# Fitting a minibinder to an aminoglycoside acetyltransferase

A loop tryptophan, with acidic residues close by, marks this site on aminoglycoside N(6')-acetyltransferase type 1 from Eubacteriales. Facing it is a helical, 74-residue minibinder. All structures and outcomes here are computed and judged at the modelled interface, not measured.

Target: MDLLKIRAFEDDDILLMKTWLNKEHVMKWYEDPDAWLSEIYGRFDKFSFINHFIALYDRNPIGFCQYYICADADEHWYGNIPITGSYSIDYLIGEENYLGKGFGKAIIALLVNKVFSLDKAQRIIVFPEPENIASCKSLLANGFIFDEKNKLYCKTK

Starting binder: MTSLEKAELLIEKMKKAFEDGGNEGKFFFYFRKLIKVLKHLSDEDIEAYMERVVEQFKPYRRRLERVLKRKLKR

Computed backbone of the complex, before any changes:
């Protein structure tokens, strides 16, 4: 995984992201490609609070990930979890050949490292569908703990 | 918070985005979170929420129905 990196999303990535969002293995969990694309189109305006990235393996694009401050998304609380210091993340593998090989776990690790390098970050909360076992396991493998009361995964700094 | 309470809060955020000149991006941002919450409800509550969302946000009906059926099909 030393060859795995993330870089800022660029306009030239839009066609690739559109292709990925329309793949069956992505659409299963990332419903409505138009909704995700509209967030990308608005990334310098209405969605400037989201930091979007392309994941690369050996300089080849393989996936997408993002993080944002929950307060900036007007996500003021999920139960008793403080909004202050809370970040959230999203991640996907676009290229089928990279499924089931630990790349999802590694992308989450890169995101966690990036978010926890920020002085204001205190925790990351993630809200995967319970049926998405691969995502849930990848979060657990990164040290996230399932919060039964709030029905979400949380990792504290 | 219960899943029902989370669903009600998310619908209120969707309503606010809808009323703020049709902030479509924010509307669907909250909608996808609502879907994840609805999966924790009973089949009867899921069906009731599906009907309610489509009726309350009519300009988006076709798109909402497509996503709801795909994700919450019963």
């Amino acid at each position: 995984m030393d060859l795995l990196k993330i870089r800022a999303f660029e306009d030239d990535d839009i066609l690739l992201m559109k292709t990925w969002l329309n793949k069956e293995h992505v659409m299963k969990w990332y419903e409505d490609p138009d909704a995700w694309l509209s967030e990308i189109y608005g990334r310098f305006d209405k969605f400037s609070f989201i930091n979007h990235f392309i994941a690369l393996y050996d300089r080849n694009p393989i996936g997408f990930c993002q993080y944002y401050i929950c307060a900036d998304a007007d996500e003021h609380w999920y139960g008793n979890i403080p909004i202050t210091g809370s970040y959230s993340i999203d991640y996907l593998i676009g290229e089928e050949n990279y499924l089931g090989k630990g790349f999802g776990k590694a992308i989450i690790a890169l995101l966690v490292n990036k978010v926890f390098s920020l002085d204001k970050a205190q925790r990351i909360i993630v809200f995967p569908e319970p049926e998405n076992i691969a995502s849930c396991k990848s979060l657990l493998a990164n040290g996230f703990i399932f919060d039964e009361k709030n029905k979400l995964y949380c990792k504290t700094k | 918070m219960t899943s029902l309470e989370k669903a009600e809060l998310l619908i209120e955020k969707m309503k606010k985005a809808f009323e703020d000149g049709g902030n479509e991006g924010k509307f669907f941002f909250y909608f996808r979170k609502l879907i994840k919450v609805l999966k924790h409800l009973s089949d009867e509550d899921i069906e009731a929420y599906m009907e309610r969302v489509v009726e309350q946000f009519k300009p988006y009906r076709r798109r909402l129905e497509r996503v709801l059926k795909r994700k919450l099909k019963r």

Each variant is compared with the template, the best design so far. Edited residues are the binder's, and the partners they touch are the target's.

## Tyr30 to His, Arg32 to Glu

Q: Tyr30 hydrogen-bonds to Ala73's backbone, while Arg32 lies against Trp36 and salt-bridges Glu39. Do these edits compromise recognition?

A: Yes, predicted recognition suffers badly. His30 only grazes Ala73 and Asp74. Glu32 hydrogen-bonds to Trp36 but loses the bridge and probably repels Glu39. Either edit could be responsible.

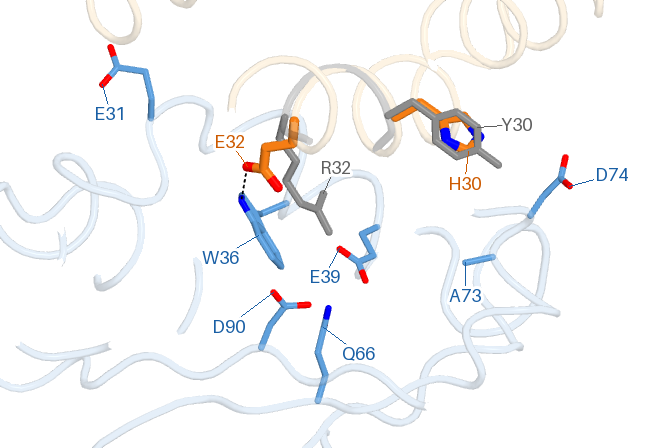
Arg32 to Glu and Tyr30 to His near target Trp36, Glu39 and Ala73, with old side chains gray, new ones orange and target residues blue. Only one of the repeated predictions is pictured each time, with dashes for its possible hydrogen bonds; the text goes by what most predictions agree on, which may be fewer bonds.

## Arg70 to Lys

Q: Arg70 just brushes Met27. Is binding impaired by lysine?

A: No, predicted binding is preserved, and the template stays. Lys70 hydrogen-bonds to Met27's backbone, but this peripheral position seems content with either positive residue.

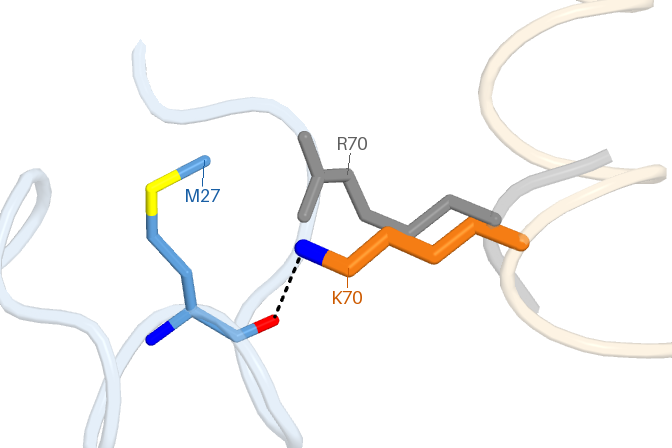
Arg70 to Lys beside target Met27.

## Lys26 to His

Q: Lys26 rests against Phe49. What does histidine do to affinity?

A: It sharply lowers predicted affinity, leaving no reliable pose. Perhaps a short ring cannot replace lysine's flexible chain along an aromatic surface.

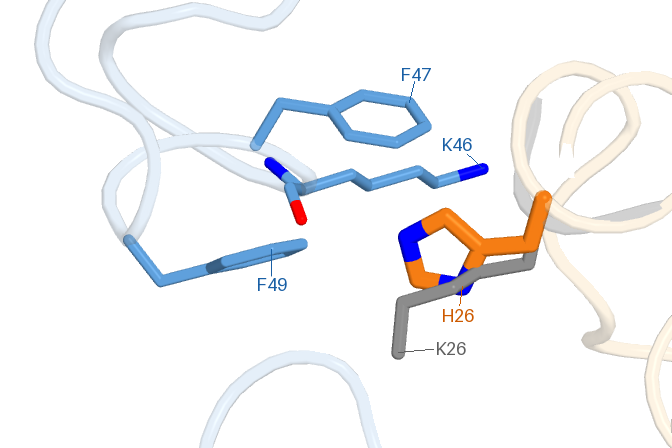
Lys26 to His, overlaid on the template's pose, near target Phe47 and Phe49.

## Ile35 to Val

Q: Ile35 touches Glu31. Is the valine variant predicted to strengthen or weaken binding?

A: Neither, and the template stands. Val35 has no consistent partner, suggesting that this contact contributes little.

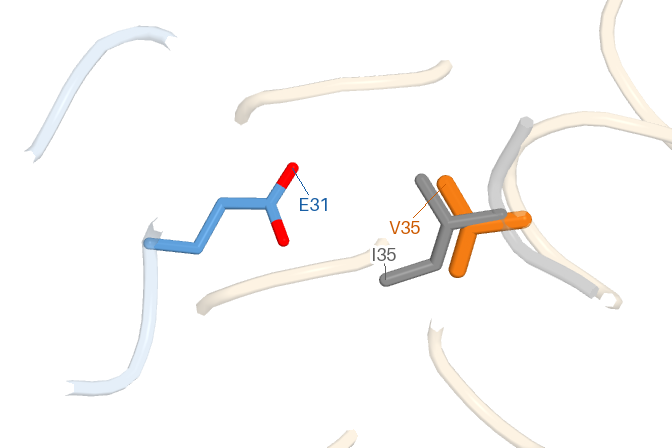
Ile35 to Val beside target Glu31.

## Phe29 to Leu, Val67 to Thr

Q: Phe29 nestles among Phe47, Tyr68, Ala73 and Glu75, and Val67 meets Glu31 and Asp32. Good or bad for binding?

A: Very bad, by prediction. Leu29 only skims its neighbours, and Thr67 keeps just Glu31. Leucine probably underfills the aromatic pocket, though threonine may share the blame.

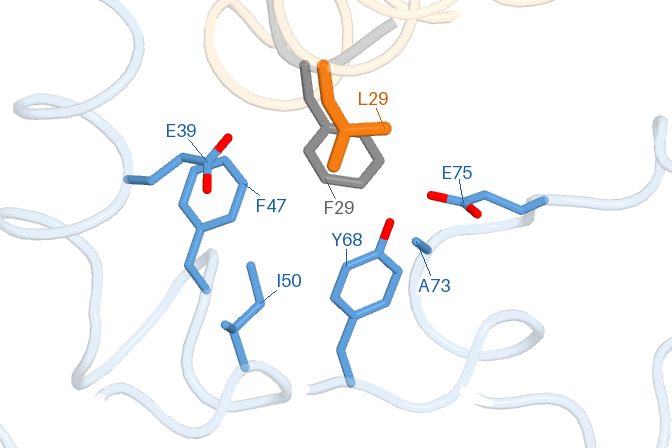
Phe29 to Leu among target Phe47, Tyr68, Ala73 and Glu75.

## Arg63 to Tyr, Arg66 to Lys

Q: Arg63 salt-bridges Asp32, which Arg66 scarcely reaches. With these edits, should we expect improvement?

A: No, expect a decline. Tyr63 touches and hydrogen-bonds to Asp32, Lys66 finds no steady partner, and binder Lys71 loses its bridge to target Glu31. A neutral hydrogen bond may be poor payment for lost charge pairs.

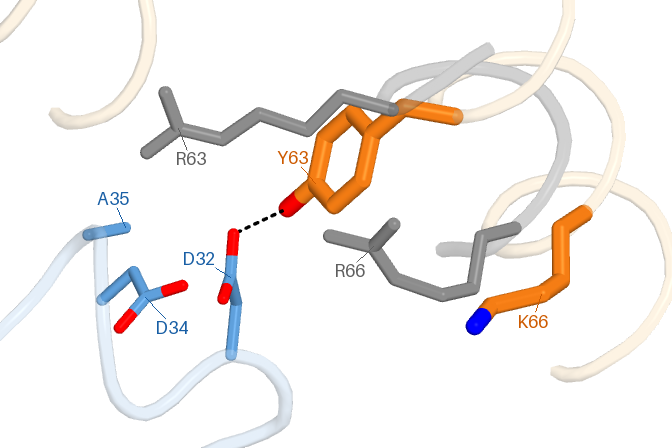
Arg63 to Tyr and Arg66 to Lys near target Asp32 and Asp34.

## Lys33 to Glu

Q: Lys33 hydrogen-bonds to Tyr68 and salt-bridges Glu75. Does glutamate compromise recognition?

A: Yes, severely in the prediction, with no dependable docking. Reversing the charge likely turns attraction to Glu75 into repulsion.

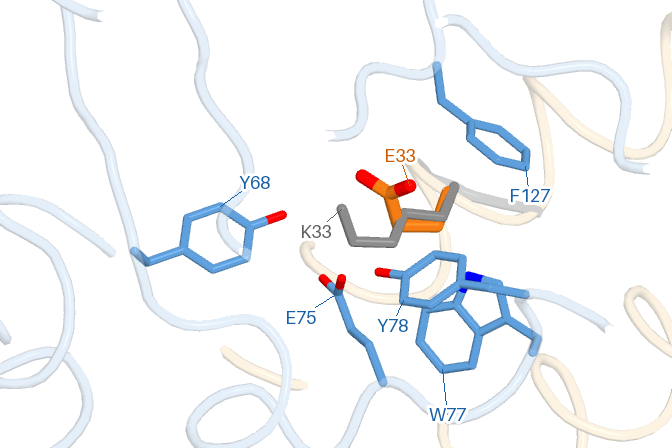
Lys33 to Glu near target Tyr68, Glu75 and Trp77.

## Phe28 to Leu, Arg32 to Asn

Q: Phe28 leans on Ala35, and Arg32 engages Trp36 and Glu39. Is binding impaired by these edits?

A: Yes, predicted binding is greatly impaired, and the pose becomes uncertain. Asparagine lacks arginine's reach and charge, a plausible cause, though leucine's part cannot be separated.

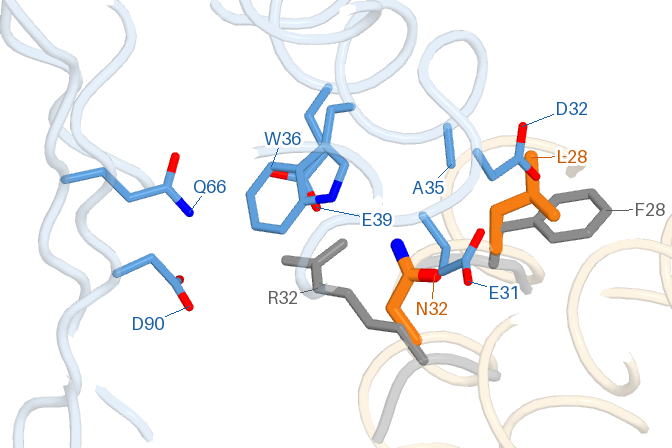
Arg32 to Asn and Phe28 to Leu near target Ala35, Trp36 and Glu39.

## Phe29 to Val, Val67 to Glu

Q: Phe29 occupies the pocket by Phe47 and Tyr68, and Val67 touches Glu31 and Asp32. What do these edits do to affinity?

A: Predicted affinity falls steeply, without a trustworthy pose. Valine offers the pocket even less than leucine, and Glu67 would crowd two acids. Both could hurt.

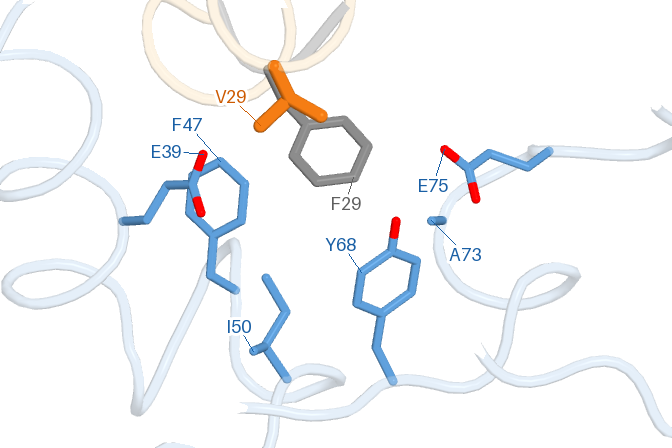
Phe29 to Val, overlaid on the template's pose, near target Phe47 and Tyr68.

## Phe28 to Tyr, Lys33 to Ser

Q: Phe28 contacts Ala35, while Lys33 links Tyr68 and Glu75. Is this variant predicted to strengthen or weaken binding?

A: To weaken it greatly. Tyr28 keeps Ala35. Ser33 hydrogen-bonds to Glu75 and touches Trp77, but the salt bridge and Tyr68 bond vanish. Binder Met1 and Leu9 also release target Trp77. Losing lysine is the likelier, though unproven, cause.

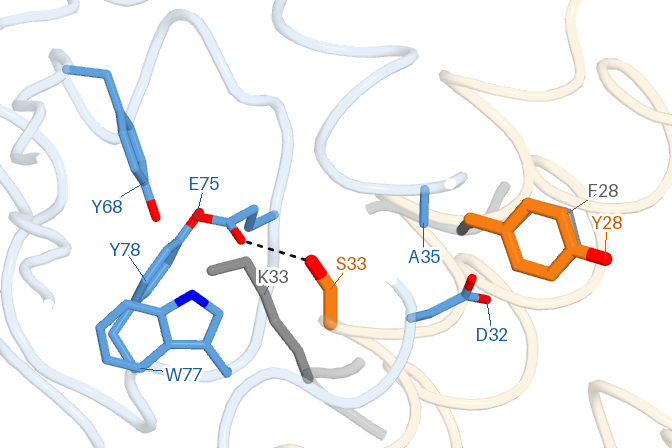
Lys33 to Ser and Phe28 to Tyr near target Ala35, Tyr68 and Glu75.

## Gly25 to Asp

Q: Gly25 makes only glancing contact with Ser38 and Phe47. Good or bad for binding: aspartate?

A: Good, the prediction says, and this becomes the template. Asp25 lies against Lys46 and Phe47 and salt-bridges the lysine, apparently using a positive spot in a largely acidic site. Binder Phe29 also shifts, leaving target Tyr68 and gaining Glu39 and Phe49.

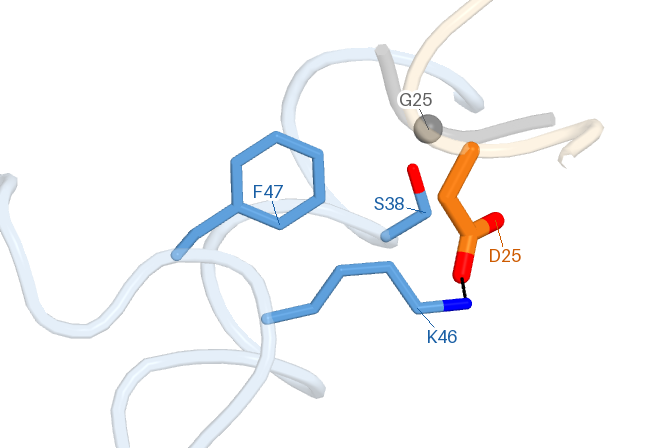
Gly25 to Asp near target Ser38, Lys46 and Phe47.

## Lys6 to Tyr, Arg32 to Lys

Q: Lys6 touches Trp77 and hydrogen-bonds to the backbones of Asn150 and Lys151. Arg32 still holds Trp36 and Glu39. With these edits, should we expect improvement?

A: No, expect a steep decline, with no convincing pose. Position 32 stays positive, so either arginine's shape matters or tyrosine cannot reproduce Lys6's bonds, or both.

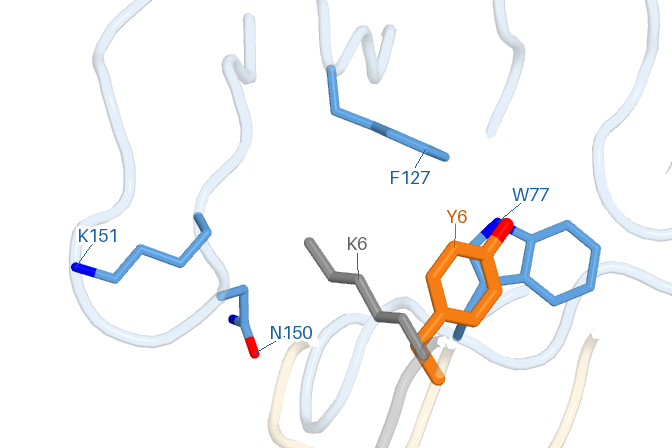
Lys6 to Tyr, overlaid on the template's pose, near target Trp77, Asn150 and Lys151.

## His40 to Gln, Lys71 to Asn

Q: His40 sits against Pro130, and Lys71 now hardly reaches Glu31. Do these edits compromise recognition?

A: No, predicted recognition improves, and both join the template. Gln40 keeps Pro130, while Asn71 touches Glu31 and hydrogen-bonds to its backbone. Binder Arg32, Ile35 and Lys36 also settle against that target glutamate, as Val67 leaves it. The short amide may fit better, but neither edit is tested alone.

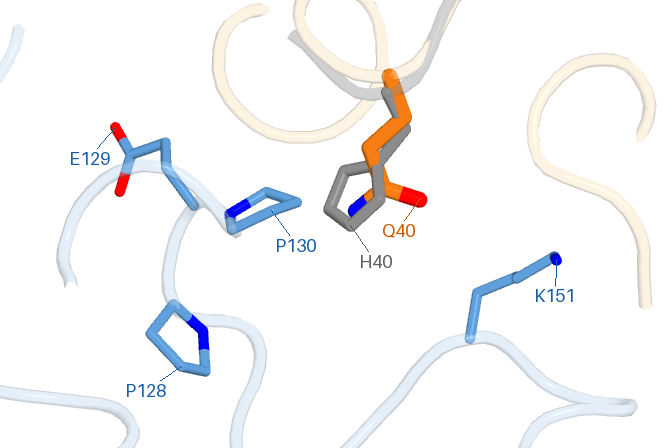
His40 to Gln near target Glu129, Pro130 and Lys151.

## Lys13 to Arg

Q: Lys13 salt-bridges Asp74. Is binding impaired by arginine?

A: No, predicted binding holds steady, and lysine stays. Arg13 keeps the bridge, adding a bond to Asp74's backbone and contact with Trp77. Binder Lys36 loses its bridges to target Glu31 and Glu129, perhaps cancelling the gain.

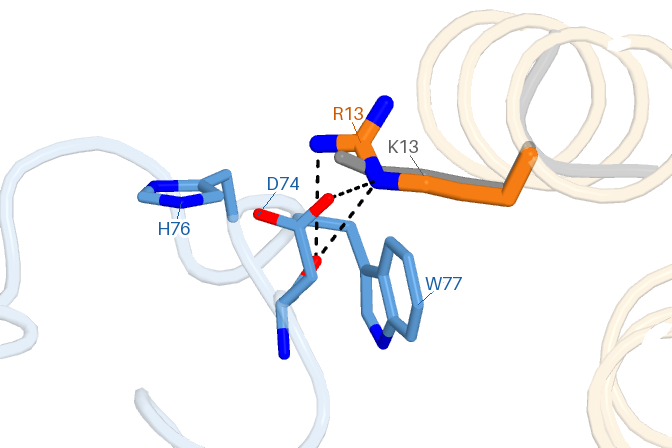
Lys13 to Arg near target Asp74 and Trp77.

## Met1 to Ala, Lys33 to Tyr

Q: Met1 touches Trp77 and Gly79, its backbone bonding to Lys149 and Asn150. Lys33 engages Tyr68, Glu75 and Trp77. What do these edits do to affinity?

A: They cut predicted affinity heavily, and no pose is credible. Alanine would cover less of Trp77, and tyrosine, like glutamate and serine, cannot salt-bridge Glu75. Either loss could matter.

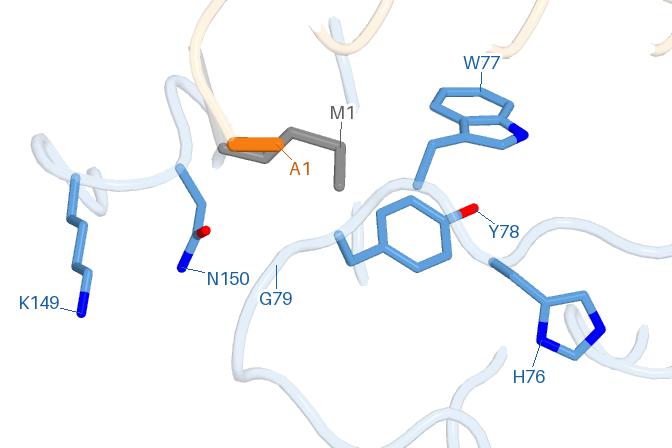
Met1 to Ala, overlaid on the template's pose, near target Trp77, Gly79 and Asn150.

## Asn71 to Asp

Q: Asn71 hydrogen-bonds to Glu31's backbone. Is the aspartate variant predicted to strengthen or weaken binding?

A: To weaken it. Asp71 still touches Glu31 but loses the bond. With shape nearly unchanged, the likely causes are the missing amide donor and a negative charge beside an acid.

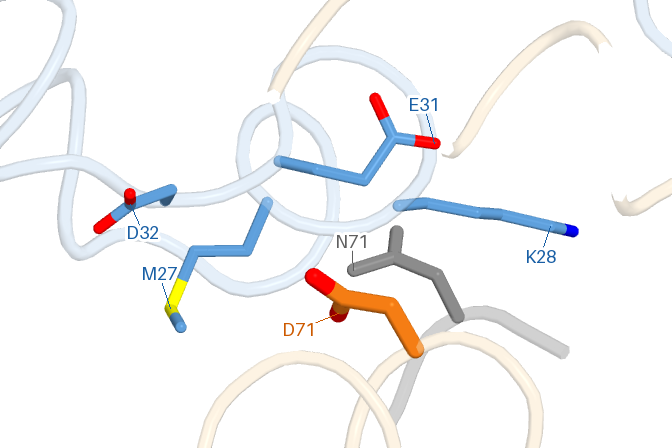
Asn71 to Asp near target Glu31 and Asp32.

## Asp25 to Phe, Lys39 to Asn

Q: Asp25 pairs with Lys46 and touches Phe47, while Lys39 pairs with Glu129. Good or bad for binding?

A: Very bad in the model, which finds no secure pose. Both edits remove a salt-bridging charge, and phenylalanine may also be too bulky. Their shares are unknown.

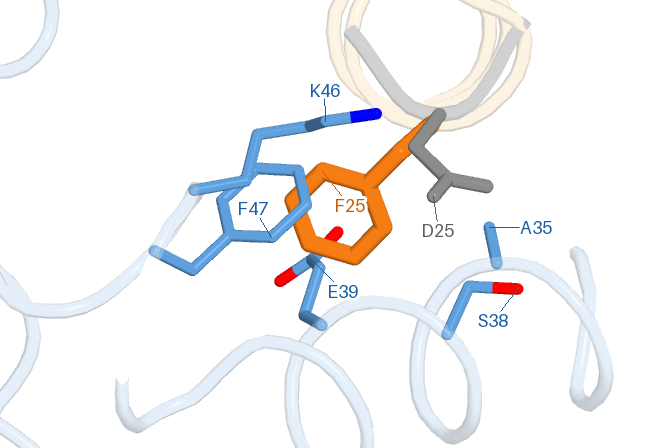
Asp25 to Phe, overlaid on the template's pose, near target Lys46 and Phe47.

## The resulting design

The best design carries Gly25 to Asp, His40 to Gln and Lys71 to Asn. It is predicted to bind far better than the start, with a confidently modelled interface.

Final binder: MTSLEKAELLIEKMKKAFEDGGNEDKFFFYFRKLIKVLKQLSDEDIEAYMERVVEQFKPYRRRLERVLKRNLKR

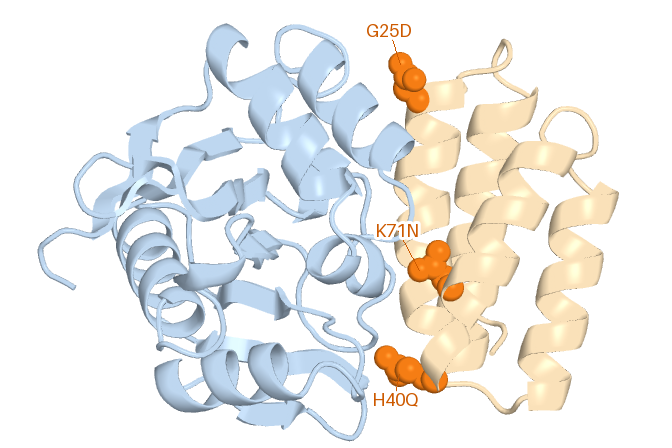
The final complex, with the target pale blue, the binder pale orange and side chains changed from the start as orange spheres.

## What this target wants

The predictions favor a mostly positive second helix: binder Arg32 facing target Glu39, Lys33 facing Glu75, and Lys36 and Lys39 facing Glu129. On the flanks, binder Lys13 pairs with target Asp74, and binder Arg63 with target Asp32. The exception is binder position 25, where aspartate answers target Lys46.

They also favor phenylalanine at binder position 29 and lysine at 26, both by target Phe47, and a neutral amide at 71 for the backbone of target Glu31. Binder Met1, Lys6, Leu9 and Leu10 cover target Trp77. Conservative edits at 13, 35 and 70 change little.

The models argue against acids at binder positions 33 and 71 and histidine at 26. Less certainly, since those edits come in pairs, they discourage shrinking Phe29, replacing Arg32 or trading salt bridges for neutral contacts.